Biochemist: The target is the lipocalin-like domain-containing protein from Saccharophagus degradans.

Target sequence: MGCTQKVPTDSAALIGEWRLKAITYSDGEFRQMESGNRVEFTSTDIMESIKGYGKRRYSYSREDNVLVLTSGADKVVWSILSQQQDVLSVETPIGVYQLVKH

Starting minibinder: QSEEEALEKLKRIFKKLIRRLRRLKRELRREAEDDESVRRTIRVYESFIRRLEAKVSKADEKELRNYIFDIMMILDYFESLLRKLRRRRRQ

Modelled complex:
Amino acid sequence: MGCTQKVPTDSAALIGEWRLKAITYSDGEFRQMESGNRVEFTSTDIMESIKGYGKRRYSYSREDNVLVLTSGADKVVWSILSQQQDVLSVETPIGVYQLVKH
Amino acid sequence: QSEEEALEKLKRIFKKLIRRLRRLKRELRREAEDDESVRRTIRVYESFIRRLEAKVSKADEKELRNYIFDIMMILDYFESLLRKLRRRRRQ
Repeated sequence: MGCTQKVPTDSAALIGEWRLKAITYSDGEFRQMESGNRVEFTSTDIMESIKGYGKRRYSYSREDNVLVLTSGADKVVWSILSQQQDVLSVETPIGVYQLVKH
Repeated sequence: QSEEEALEKLKRIFKKLIRRLRRLKRELRREAEDDESVRRTIRVYESFIRRLEAKVSKADEKELRNYIFDIMMILDYFESLLRKLRRRRRQ
């Protein structure tokens, strides 16, 4: 049953700098992240900055709750699970990011 | 240095990190022995890692740096999990 019941998001509401507060891994383990870990959205790009690991940048486009991240020929899918005011939950290949806007 | 030289260096780094990850995975399995939650976690990340490995031969420098970033995040998580399991054993 493929439908459009995914959480609606306002693309403008994504823009800005978000702190990566926590990751929920595949086993349900919740790990609270240290300060200094950030995800920034512009109208066209996502930049992750993880302390100790550096930075990476993707171009992205949005279809509903699905973000298609592109780096060269590679594509990575992030799925927006929820957005409530200044809190955003996004499913990534690593785990579910909990982002808090600043 | 040429893009081909940079790619070969990054591929060597990726392979080195994968070897470290495999060692850490074996330690996790040993410490977790009967813990099915840990075993499921290992299987999920193994699947993701295999998909990254399959893309390495055709990756450009930026893509390969992104894959290394993913592997390093998984290593950090596995190291944290291993420390947690070892702490439980000491009680």

Structural biologist: All the structures and effects on binding here are computed predictions, not measurements.

Biochemist: What does E63K/D76Y do in the binder?

Structural biologist: E63 hydrogen-bonds to the backbone of target A73 and D74, while D76 forms a salt bridge with target R31 and a hydrogen bond with target Y53. The calculation disfavors the pair. K63 only grazes the target and Y76 rests against R31, so the lost polar bonds may be the cost.

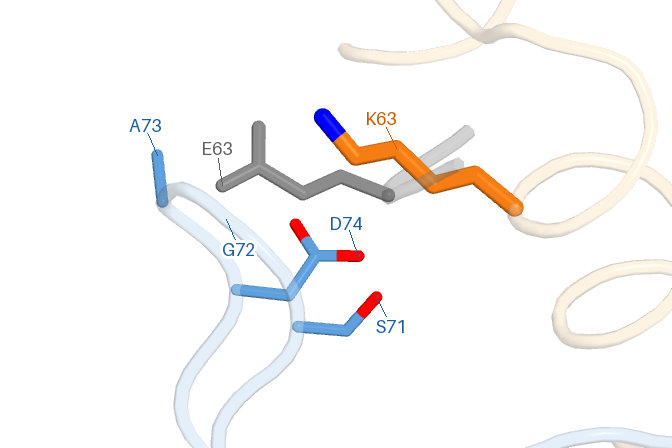
Binder E63K near target S71, A73 and D74, with the old side chain gray, the new one orange and target residues blue. Dashes in these pictures mark polar contacts in a single prediction; the text goes by what most predictions agree on, which may be fewer bonds.

Biochemist: And Y45E/Y77S?

Structural biologist: Y45 contacts target I94 and bonds to its backbone; Y77 lies against target Y25 and E29 and bonds to D27. This design is strongly disfavored. It has no reliable placement on the target, so contacts cannot explain why.

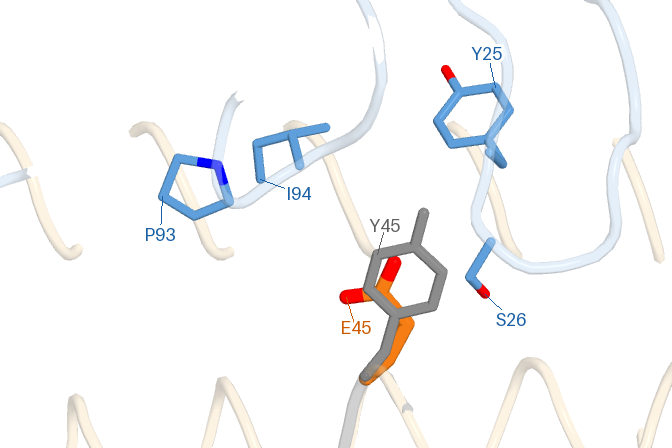
Y45E, laid onto the earlier design's pose, near target S26, P93 and I94.

Biochemist: What about Y45W/Y77D?

Structural biologist: Replacing the same two tyrosines this way is also strongly disfavored, again with no dependable pose. At least one position seems sensitive, but I cannot say which.

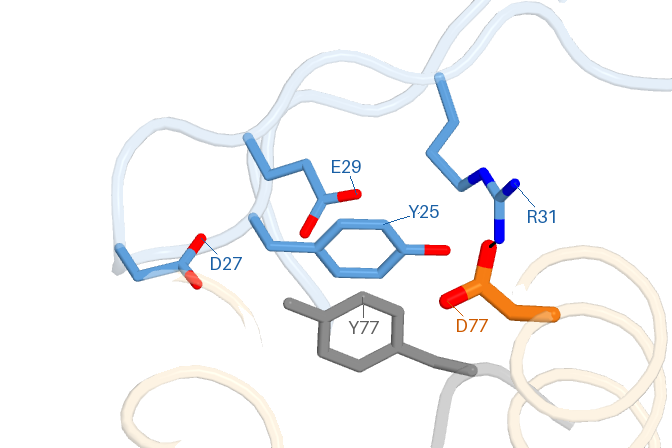
Y77D near target Y25, D27, E29 and R31.

Biochemist: How does V44K/M73Y fare?

Structural biologist: V44 brushes target S26, and M73 touches target I94. The calculation favors this design, making it the best so far. K44 settles against S26, while Y73 reaches target L20, I23, M33, I50 and I94 and hydrogen-bonds to E48. The ring plausibly fills this hydrophobic pocket better, though either substitution could contribute.

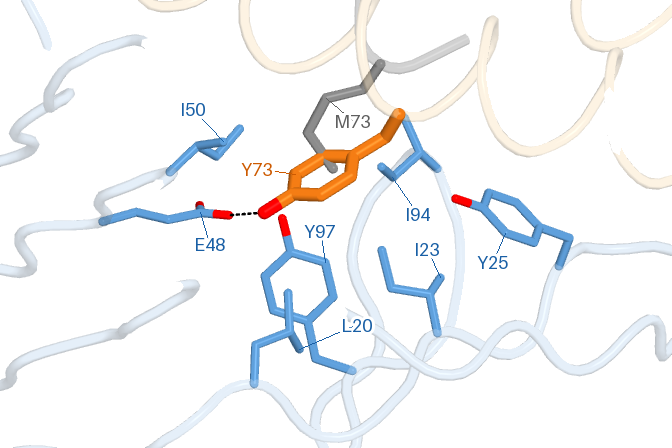
M73Y among target L20, I23, E48, I50 and I94.

Biochemist: Keeping those, what does K55E/Y77F do?

Structural biologist: Binder K55 forms a salt bridge with target D74, and Y77 bonds to target D27. The change is disfavored. E55 makes no lasting contact, and F77 stays against target Y25 and E29 without the hydrogen bond. Either loss could matter.

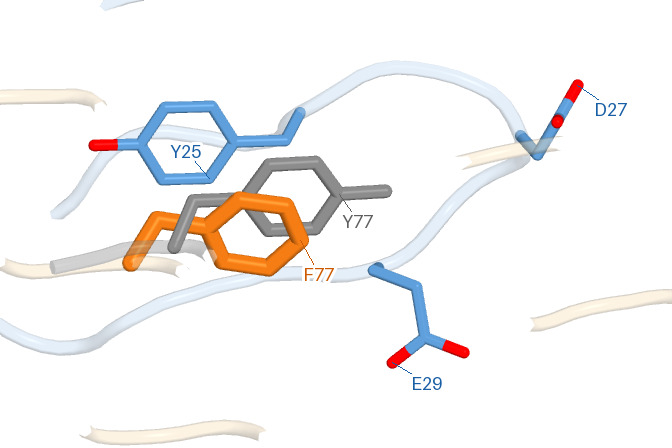
Y77F beside target Y25, D27 and E29.

Biochemist: And E63Q/Y73F?

Structural biologist: E63 bonds to the backbone of target A73, and Y73 to target E48 at the pocket. This pair is favored and gives the best design so far. Q63 hydrogen-bonds to target D74, and F73 sits among target I23, I50, Y53, I94 and Y97. Removing a negative charge beside an aspartate may help, as may a less polar ring in the pocket.

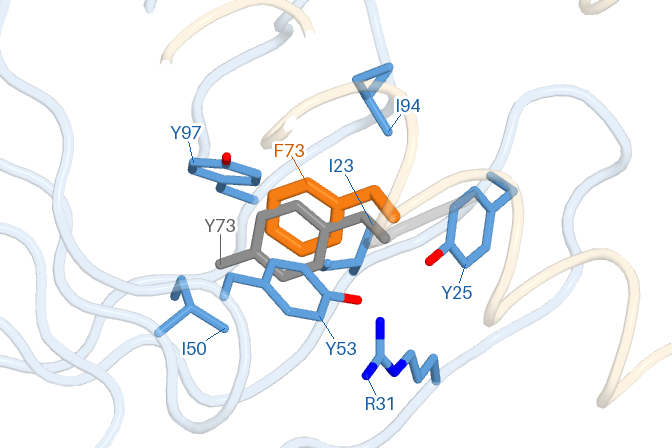
Y73F among target I23, I50, Y53, I94 and Y97.

Biochemist: With that pair carried forward, what about M72L/F73Q?

Structural biologist: M72 leans on target Y53, and F73 occupies the pocket. The calculation is essentially indifferent, so neither substitution is kept. L72 still meets Y53, while Q73 covers less of the pocket but hydrogen-bonds to target Y97, which may compensate.

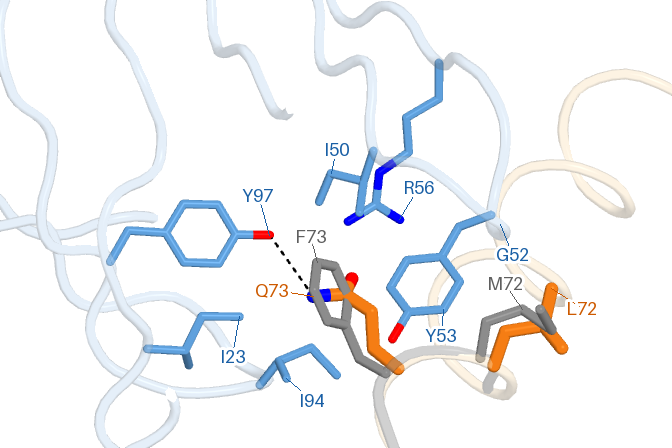
M72L/F73Q near target I50, Y53, I94 and Y97.

Biochemist: What happens with M72T/D76R?

Structural biologist: Both original residues touch target Y53, and D76 pairs with target R31. The calculation strongly disfavors the design. Both replacements still reach Y53, but the salt bridge is gone. A positive charge near R31 is a likely problem, though the smaller T72 may share the blame.

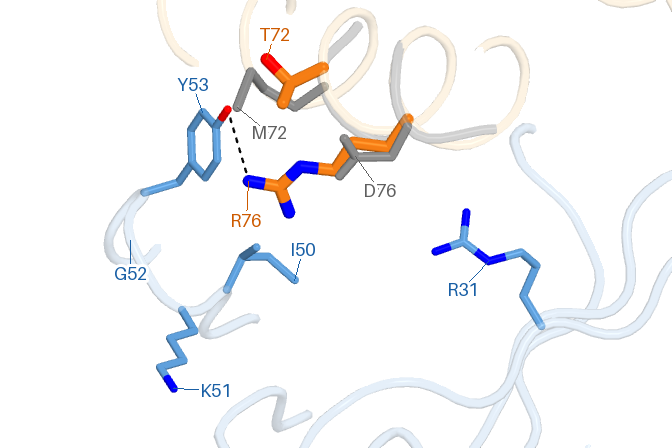
M72T/D76R near target R31, I50 and Y53.

Biochemist: And K62H/N66W?

Structural biologist: K62 touches target R57; N66 rests on target R56 and Y58 and hydrogen-bonds to S71. These substitutions are heavily disfavored. H62 loses steady contact, and W66 touches more of the target but gives up the S71 bond. Binder Q63 and Y67 stop packing against target D74, suggesting that the bulky ring displaces its neighbors.

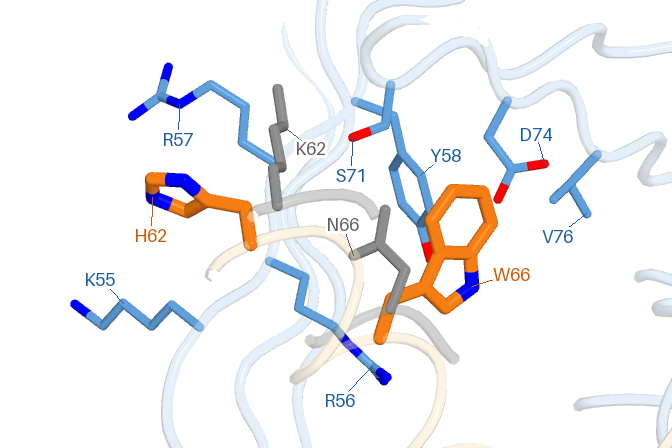
K62H/N66W near target R56, R57, Y58, S71 and D74.

Biochemist: How about K44H/D76Y?

Structural biologist: K44 now only skims target S26, while D76 engages target R31 and Y53. The design is neither favored nor disfavored, and is set aside. H44 lies against S26 and Y76 against R31. The salt bridge therefore seems replaceable, at least alongside H44.

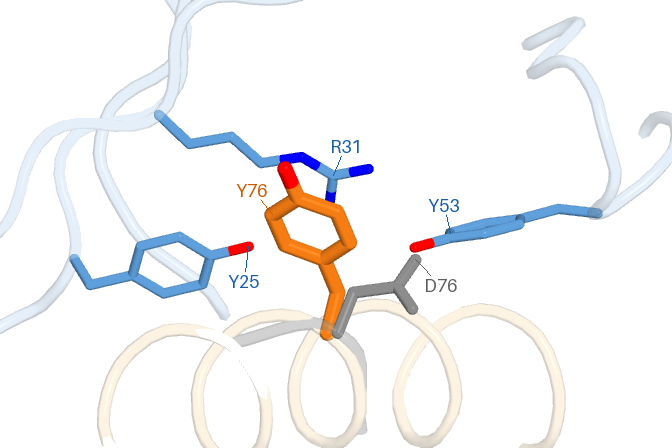
D76Y beside target Y25, R31 and Y53.

Biochemist: What does F69L/F73L do?

Structural biologist: F69 spreads across target E48, I50 and Y53 through R56, next to F73 in the pocket. The calculation disfavors the leucines. L69 retains only target I50, G54 and R56, and L73 only I50 and I94. Both lose Y53, so hydrophobicity without the reach of a ring appears insufficient.

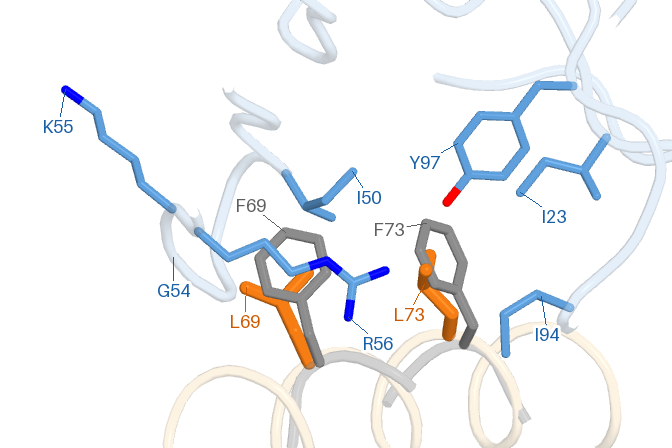
F69L/F73L near target I23, I50, R56 and I94.

Biochemist: And F48R/K84N?

Structural biologist: F48 covers target P93 and I94, and K84 forms a salt bridge with target E29. This one is disfavored. R48 keeps only P93, and N84 hydrogen-bonds to E29. Arginine probably suits that nonpolar patch poorly, although its effect isn't isolated.

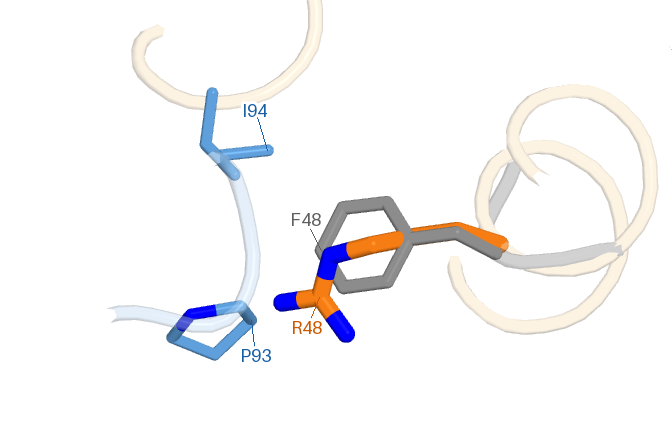
F48R beside target P93 and I94.

Biochemist: What about K55E/F69A?

Structural biologist: Binder K55 pairs with target D74, and F69 makes that broad contact around target I50. The pair is disfavored by a wide margin. E55 puts a negative charge close to D74, and A69 reaches only target Y53 and R56. Repulsion and lost packing may add up.

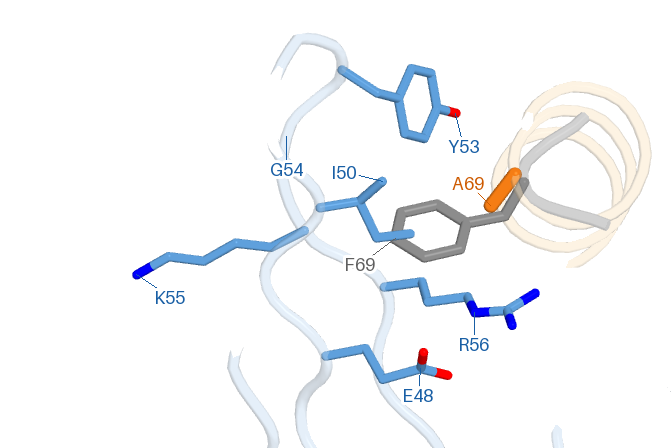
F69A near target E48, I50, Y53 and R56.

Biochemist: And K44L/K55M?

Structural biologist: K44 has only its glancing contact with target S26, whereas K55 has the bridge to target D74. The calculation strongly disfavors this design. L44 remains marginal, M55 finds no stable partner, and binder F69 loses target Y53 and G54. Every design that replaces K55 has suffered, which suggests its charge matters.

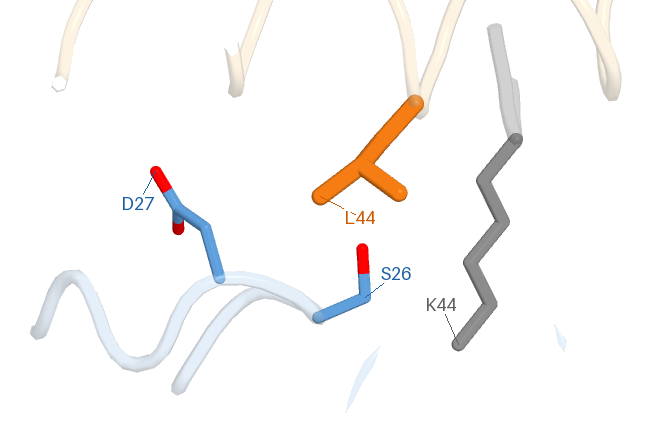
K44L beside target S26 and D27.

Biochemist: How does Y45R/M72L come out?

Structural biologist: Y45 bonds to the backbone of target S26 and I94, and M72 contacts target Y53. It comes out disfavored. R45 still bonds to both partners and L72 touches target I50 and Y53, but binder F48 leaves target P93 and I94. The tyrosine may help support that neighboring packing.

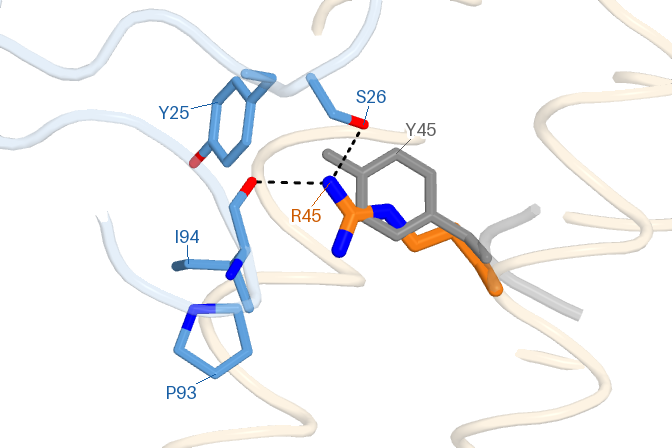
Y45R near target Y25, S26, P93 and I94.

Biochemist: What about Y77A/S80L?

Structural biologist: Y77 lies across target Y25, D27 and E29, while S80 has no consistent contact. The calculation favors the pair, and this becomes the best design so far. A77 keeps Y25, L80 meets target R31, and binder D76 gains a hydrogen bond to Y25. Leucine may pack along the arginine's hydrocarbon stem while alanine makes room, but their contributions cannot be separated.

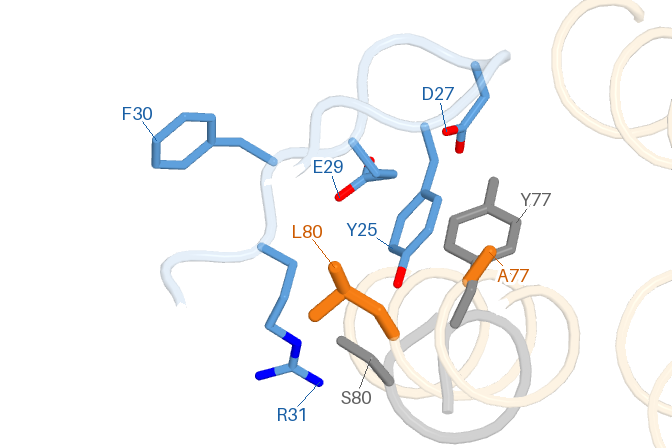
Y77A/S80L near target Y25, D27, E29 and R31.

Biochemist: Building on that, what does I74V/K84E do?

Structural biologist: I74 hardly reaches target I94, and K84 pairs with target E29. The calculation shows no real preference, so the substitutions are dropped. V74 stays peripheral, and E84 still touches E29 despite their matching charges. That salt bridge seems to contribute little.

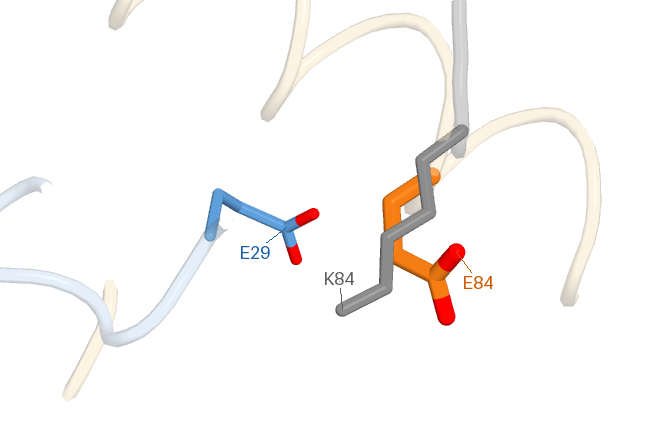
K84E beside target E29.

Biochemist: And D70Q/F73Y?

Structural biologist: D70 forms a salt bridge with target R56 and touches I94, while F73 fills the pocket. This design is strongly disfavored. Q70 merely brushes target R56 and Y58, and Y73 bonds to target E48 but leaves Y53. Since tyrosine was accommodated here earlier, the lost bridge is the likelier cause, though both may count.

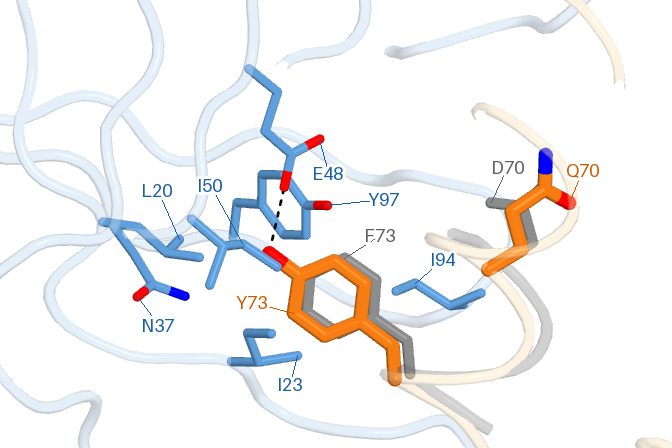
D70Q/F73Y near target I23, E48, I50 and I94.

Biochemist: Which design is best overall?

Structural biologist: The one carrying V44K/E63Q/M73F/Y77A/S80L. The calculation strongly favors it over the start, and its interface is confidently predicted.

Final sequence: QSEEEALEKLKRIFKKLIRRLRRLKRELRREAEDDESVRRTIRKYESFIRRLEAKVSKADEKQLRNYIFDIMFILDAFELLLRKLRRRRRQ

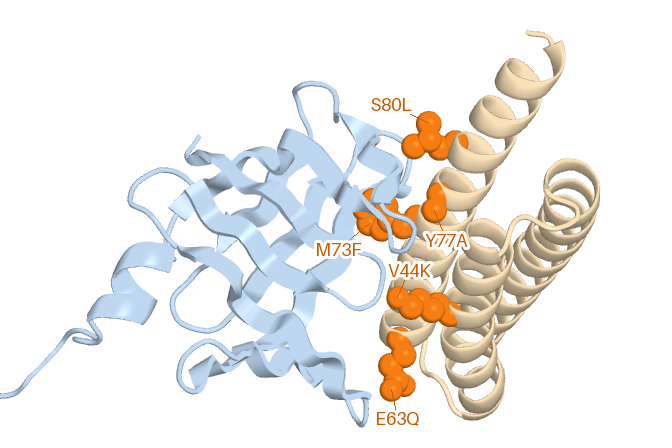
The final complex, with the target pale blue, the binder pale orange and side chains that differ from the start as orange spheres.

Biochemist: So what does this target want from a binder?

Structural biologist: The substitutions all come in pairs, so lessons about single positions are inferences. The predictions favor an aromatic center on the binder's third helix, with F69 and F73 covering the surface around target I50, Y53 and I94, although glutamine at 73 is tolerated alongside L72. On the second helix, they favor keeping the rings of Y45 and F48 against target S26, P93 and I94.

Around that center, they favor complementary charges, with binder K55 facing target D74 and binder D70 facing target R56, plus neutral amides at binder positions 63 and 66. Near target Y25 and R31, they prefer a small residue at binder position 77 combined with leucine at 80. The salt bridges from binder 76 and 84 look more negotiable.

The disfavored designs suggest avoiding a smaller side chain at 69, a bulky one at 66, arginine at 45, 48 or 76, and any loss of the charges at 55 and 70.